The target, late competence development protein ComFB from Ferrimonas: MELDIRNYNETLVRQVVLEQGLHLELNEDQLTDLTCLALNKLPARYIRYPVDLAGYTSSTELESMITDARNAIDVALTHLKLHPRQD

The starting antibody Fv: VH: EVQLVQSGAEVKKPGESLKISCKGSGYHLRLSYIGWVRQMPGKGLEWMGDIDLLSGKTTYSEKFKVQVTISADKSISTAYLQWSSLKASDTAMYYCARKGFAGEPPDFNALDYWGQGTLVTVSS VL: DIVMTQTPLSLSVTPGQPASISCRSSQSVEDSKLGTFLHWYLQKPGQSPQLLIYKASNRFSGVPDRFSGSGSGTDFTLKISRVEAEDVGVYYCSQSLNKRPTFGQGTKVEIK

The site was mostly helical. The heavy chain covered target Leu62, Glu63 and Ile66 and reached Gln15 with CDR-H3, while the light chain lay over Leu18, His23 and Leu31. Binder residues carry H: (heavy) or L: (light), target residues have no prefix, and numbering is sequential along each chain. All structures and binding changes came from computation, with nothing measured experimentally.

## Candidate 1

H:p.Ala102Asn, in CDR-H3, scored below the start and was dropped. Alanine had rested against Gln15 and hydrogen-bonded to it through its backbone. Asparagine could not be placed reliably, leaving the cause unclear.

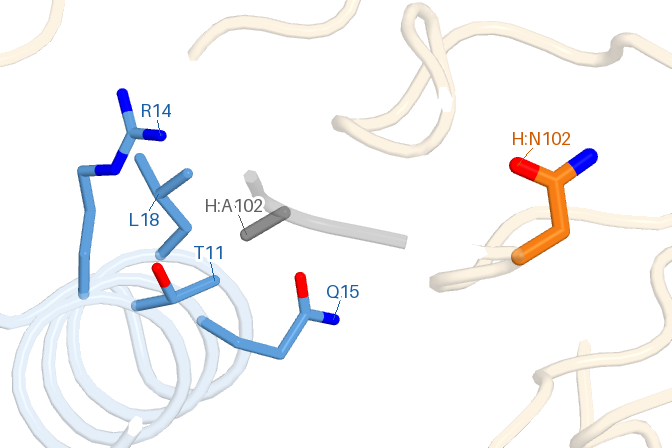
H:p.Ala102Asn overlaid on the earlier pose near Gln15 and Leu18, with the old side chain gray, the new one orange and target residues blue. Here and below, any dashes link polar atoms that lie close in one sampled model; only those that persist from model to model count as bonds in the text.

## Candidate 2

L:p.Lys33Phe, in CDR-L1, was predicted to boost binding and was kept. Lysine had lain against Glu28 and Leu31. Phenylalanine met Val17 and Leu31, and its backbone hydrogen-bonded to Arg14, although H:Asp107 lost its salt bridge to that arginine. This hydrophobic patch probably suited a ring better than a charged chain.

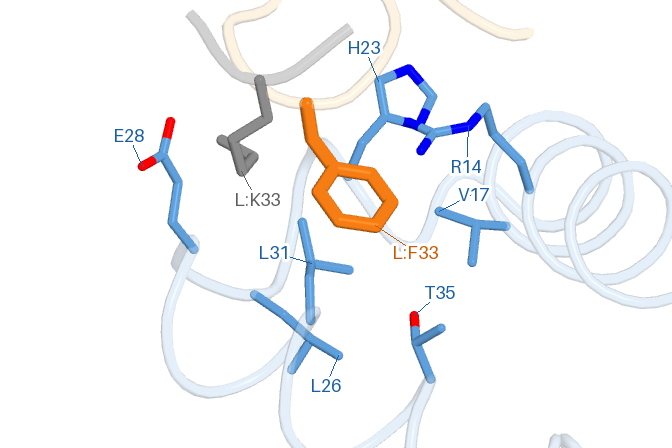
L:p.Lys33Phe with Arg14, Val17, Glu28 and Leu31.

## Candidate 3

The predicted effect of H:p.Asp52Trp + L:p.Leu34Phe was positive, and both were carried forward. In CDR-H2, tryptophan gave up a salt bridge to Arg70, removed a like charge near Glu19 and touched Ile66. In CDR-L1, phenylalanine kept leucine's contacts with Arg14, Val17, Leu18 and His23. The pose also shifted, and this comparison alone could not apportion credit.

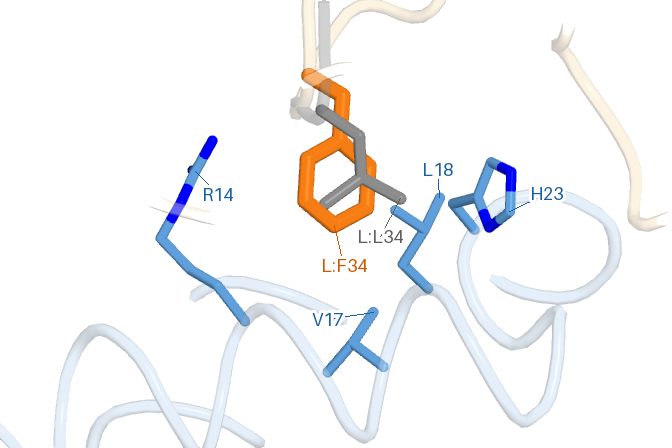
L:p.Leu34Phe with Arg14, Val17, Leu18 and His23.

## Candidate 4

H:p.Arg30Lys, in CDR-H1, scored about level with the best design so far and was not adopted. Arginine's hydrogen bonds to the backbone of Ala54 and Thr57 gave way to lysine packing against Ser59. Those bonds appeared dispensable in this pose.

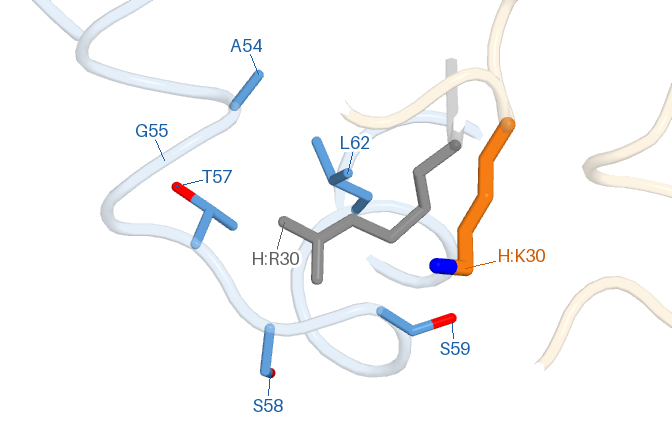
H:p.Arg30Lys with Ala54, Thr57 and Ser59.

## Candidate 5

L:p.Phe34Trp was predicted to diminish binding sharply, so phenylalanine stayed. Tryptophan touched the same residues, but H:Arg30 lost its hydrogen bonds to the target backbone. The larger ring may have disturbed the wider fit, since its own contacts did not explain the drop.

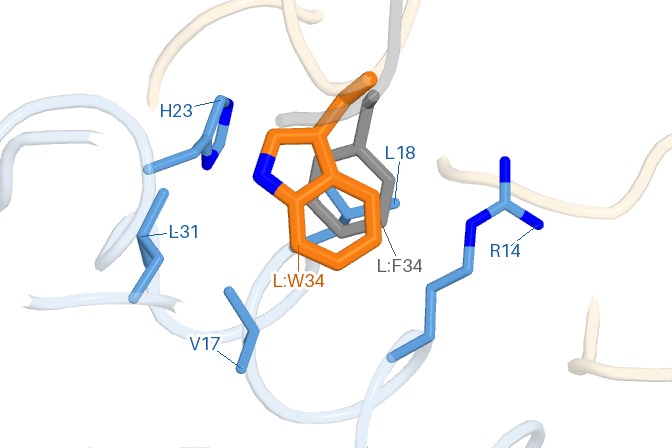
L:p.Phe34Trp with Arg14, Val17, Leu18 and His23.

## Candidate 6

The predicted effect of L:p.Lys99Thr, in CDR-L3, was roughly neutral, and lysine was retained. It had packed against Glu19 and hydrogen-bonded to its backbone, whereas threonine only grazed Leu18. The lysine contacts apparently added little.

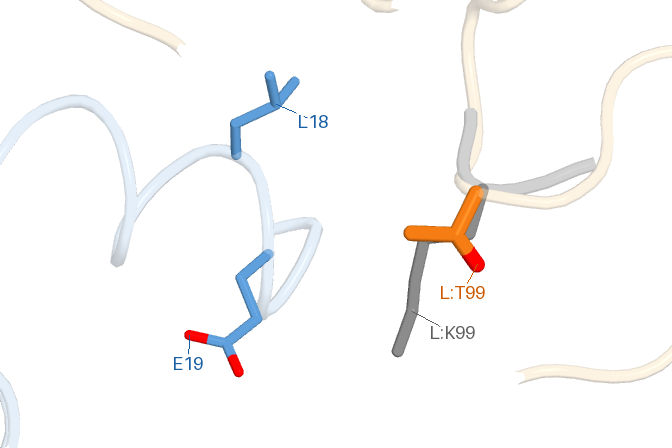
L:p.Lys99Thr with Leu18 and Glu19.

## Candidate 7

The reversion H:p.Trp52Asp scored above the best design so far and replaced it. Packing against Ile66 was exchanged for the Arg70 salt bridge, and the pose moved, bringing H:His28 to Ser59 and Leu62. Charge pairing seemed more useful here than bulk. This design differed from candidate 2 only by L:p.Leu34Phe, which isolated that substitution as favorable.

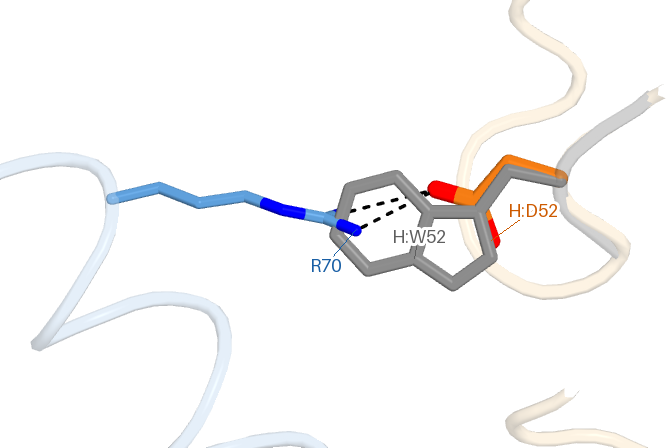
H:p.Trp52Asp beside Arg70, with the old binder overlaid on the new pose.

## Candidate 8

L:p.Asn98Thr, in CDR-L3, had a negative predicted effect and was discarded. Either residue merely brushed Leu24, so local contacts offered no explanation. Elsewhere, H:His28 lost its hydrogen bond to Ser59.

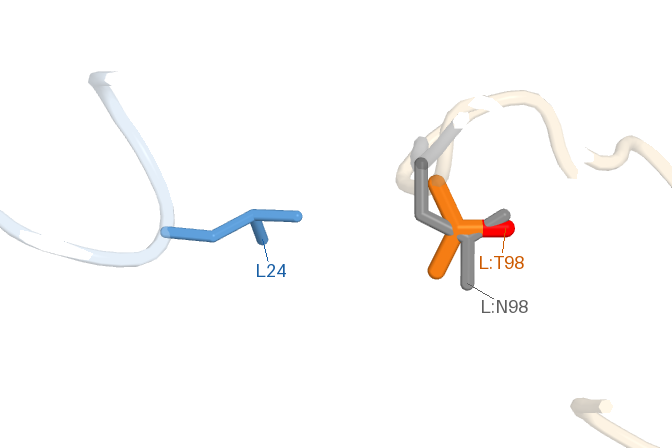
L:p.Asn98Thr beside Leu24.

## Candidate 9

L:p.Phe37Tyr, in CDR-L1, scored far below the best design so far and was dropped. Phenylalanine had sat against Leu18 and His23, while tyrosine made only glancing contact with Arg14 and Leu18. Burying a hydroxyl without a partner is costly, which may have kept the ring from settling.

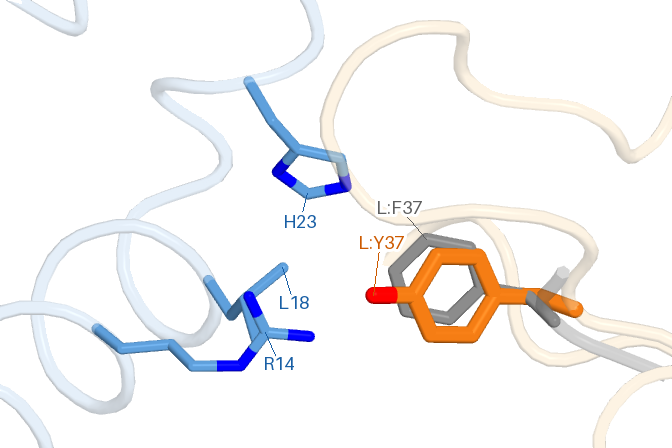
L:p.Phe37Tyr with Arg14, Leu18 and His23.

## Candidate 10

Together, H:p.His28Ile + H:p.Arg30Tyr were predicted to diminish binding, and neither was kept. Histidine had hydrogen-bonded to Ser59 and arginine to Thr60; their replacements scarcely reached Ala54 and Leu62, respectively. Losing polar contacts to these hydroxyl-bearing residues plausibly hurt, though neither substitution was tested alone.

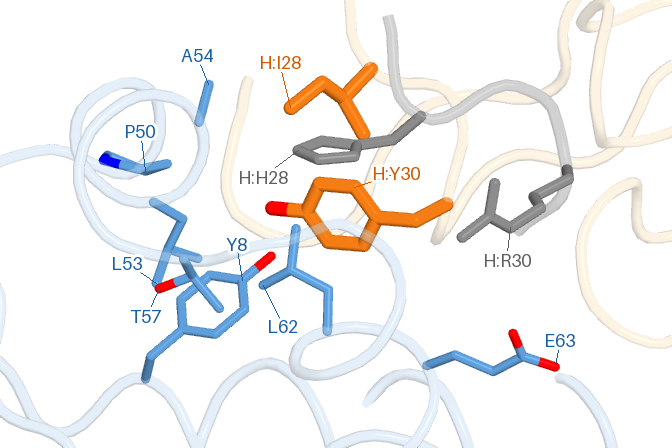
H:p.His28Ile + H:p.Arg30Tyr with Ala54, Thr57, Leu62 and Glu63.

## Candidate 11

For H:p.Phe101Pro + L:p.Phe34Leu, the predicted effect was strongly negative, and the pair was rejected. In CDR-H3, H:Phe101 had lightly touched Tyr8, Gln15 and Ile66, whereas proline held no lasting contact. L:Leu34 kept the ring's neighbors and added a backbone hydrogen bond to Arg14. Undoing a favorable substitution probably contributed, and proline may also have constrained the heavy-chain loop.

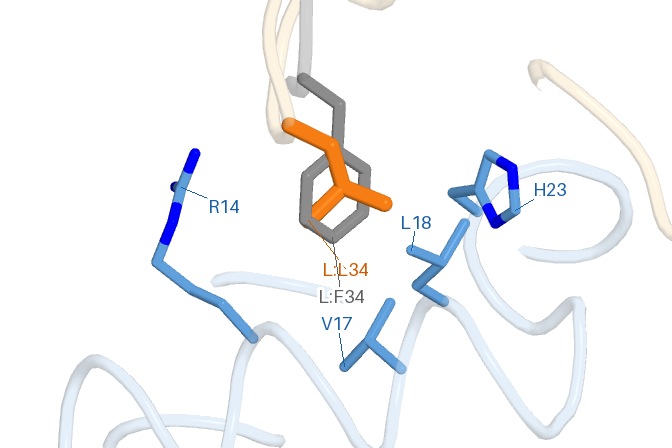
L:p.Phe34Leu with Arg14, Val17, Leu18 and His23.

## Candidate 12

L:p.Asp31His, in CDR-L1, was predicted to boost binding and gave the best design so far. Aspartate had simply rested against His23. Histidine kept that contact and added a hydrogen bond to the His23 backbone, perhaps because its ring can donate to a carbonyl, as a carboxylate cannot.

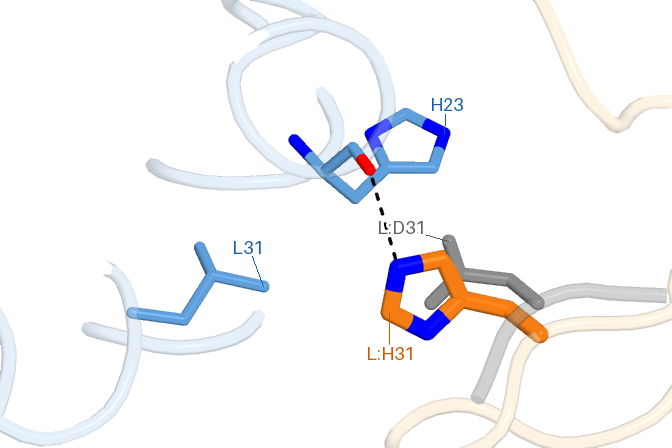
L:p.Asp31His with target His23 and Leu31.

## Candidate 13

H:p.Arg30Phe scored far below candidate 12, so arginine remained. Its hydrogen bond to Thr60 was replaced by ring contact with Ser59, and H:His28 lost hold of that serine. Given the earlier tolerance of lysine, this position seemed to prefer a flexible, positively charged side chain.

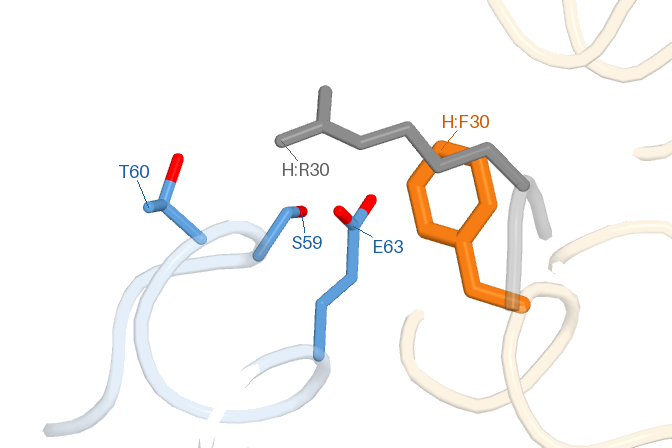
H:p.Arg30Phe with Ser59, Thr60 and Glu63.

## Candidate 14

The predicted effect of H:p.Phe101Tyr was negative, and it was set aside. In the best design so far, phenylalanine lay against Leu62 and Ile66, while tyrosine only skimmed Tyr8. The hydroxyl probably suited that nonpolar surface poorly.

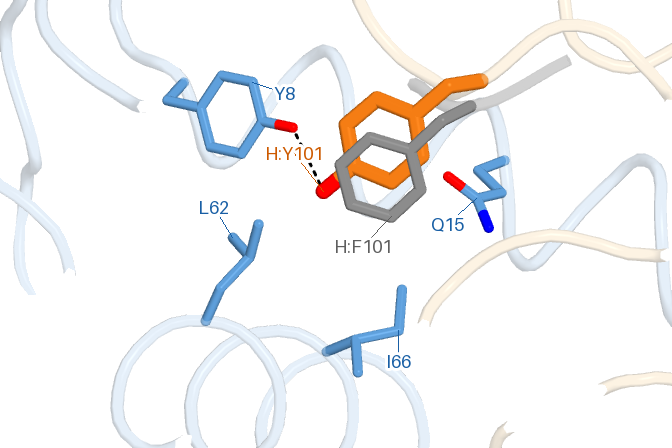
H:p.Phe101Tyr with Tyr8, Gln15, Leu62 and Ile66.

## Candidate 15

L:p.His31Gln was predicted to diminish binding and was not kept. Glutamine preserved the packing and the hydrogen bond to the His23 backbone, but neighboring L:Ser32 lost its bond to Glu28. Hydrogen bonding to His23 thus seemed insufficient, and the ring may have helped position the loop.

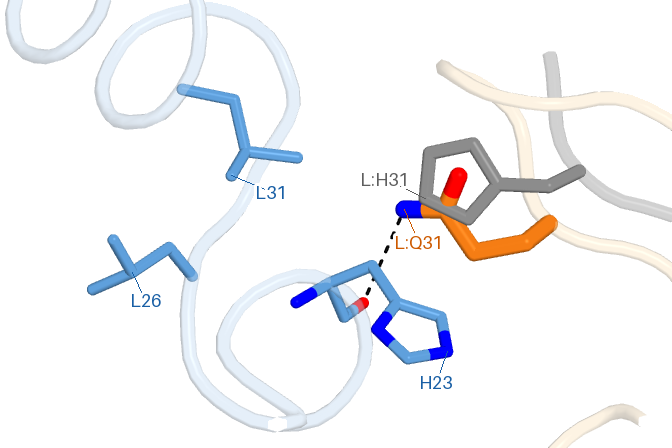
L:p.His31Gln with target His23, Leu26 and Leu31.

## Candidate 16

H:p.Phe101Val + H:p.Phe108Ser, both in CDR-H3, scored below the best design so far and were dropped. Valine lost the packing against Leu62 and Ile66. Serine hardly reached Leu18, where phenylalanine had covered Gln15, Leu18 and Glu19. A regained salt bridge between H:Asp107 and Arg14 apparently could not offset the lost aromatic surface.

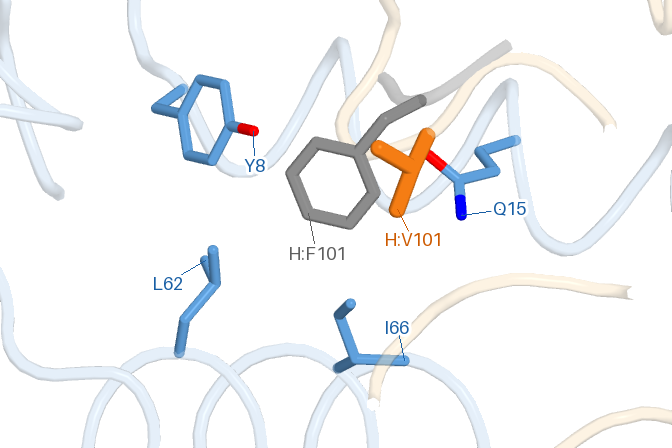
H:p.Phe101Val with Tyr8, Gln15, Leu62 and Ile66.

## Candidate 17

H:p.Leu54Tyr + H:p.Ala102His had a large negative predicted effect, and neither was adopted. In CDR-H2, tyrosine lost leucine's contact with Ile66 but hydrogen-bonded to Thr67 and the Glu63 backbone. Histidine touched Thr11, Leu12 and Gln15 but lacked alanine's backbone hydrogen bonds to Tyr8 and Gln15. CDR-H1 also lost its bonds to Ser59 and Thr60. Extra bulk at either position may have displaced better interactions.

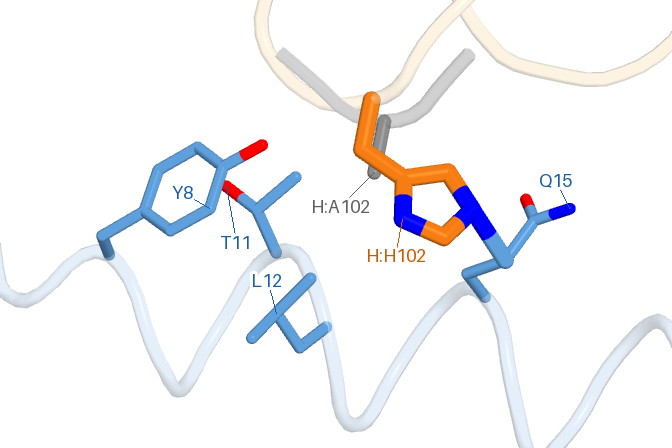
H:p.Ala102His with Tyr8, Thr11, Leu12 and Gln15.

## What the predictions favored

The best design overall was candidate 12: VH: EVQLVQSGAEVKKPGESLKISCKGSGYHLRLSYIGWVRQMPGKGLEWMGDIDLLSGKTTYSEKFKVQVTISADKSISTAYLQWSSLKASDTAMYYCARKGFAGEPPDFNALDYWGQGTLVTVSS VL: DIVMTQTPLSLSVTPGQPASISCRSSQSVEHSFFGTFLHWYLQKPGQSPQLLIYKASNRFSGVPDRFSGSGSGTDFTLKISRVEAEDVGVYYCSQSLNKRPTFGQGTKVEIK

It carried L:p.Asp31His + L:p.Lys33Phe + L:p.Leu34Phe, all in CDR-L1, and scored far above the start. Its interface was modelled with moderate confidence.

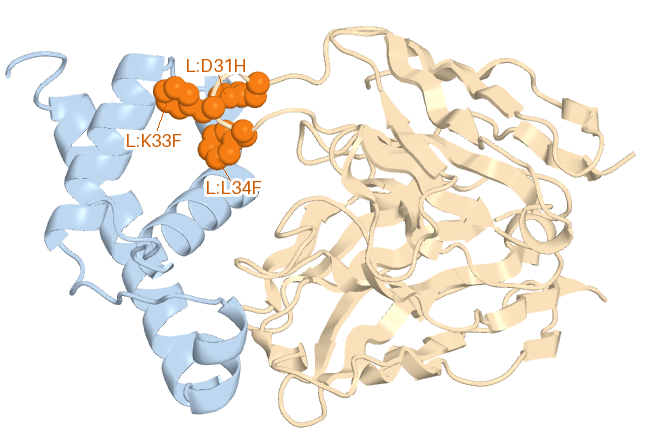
The final complex, with the target pale blue, the binder pale orange and side chains differing from the start as orange spheres.

On the light chain, the predictions favored phenylalanine at L:33, L:34 and L:37, over the patch formed by target Val17, Leu18, His23 and Leu31. At L:31 they preferred histidine, hydrogen-bonded to the His23 backbone, to aspartate or glutamine.

On the heavy chain, they favored phenylalanine at H:101 against Leu62 and Ile66, aspartate at H:52 facing Arg70, and a flexible basic residue at H:30 near Ser59 and Thr60. Small alanine suited H:102, whose backbone supplied the hydrogen bonds. Support for polar H:His28 and hydrophobic H:Leu54 and H:Phe108 came only from paired substitutions.

The predictions argued against adding a hydroxyl to the rings at L:37 or H:101, enlarging L:34 to tryptophan, placing aromatics at H:30 or H:52, and putting larger residues at H:102.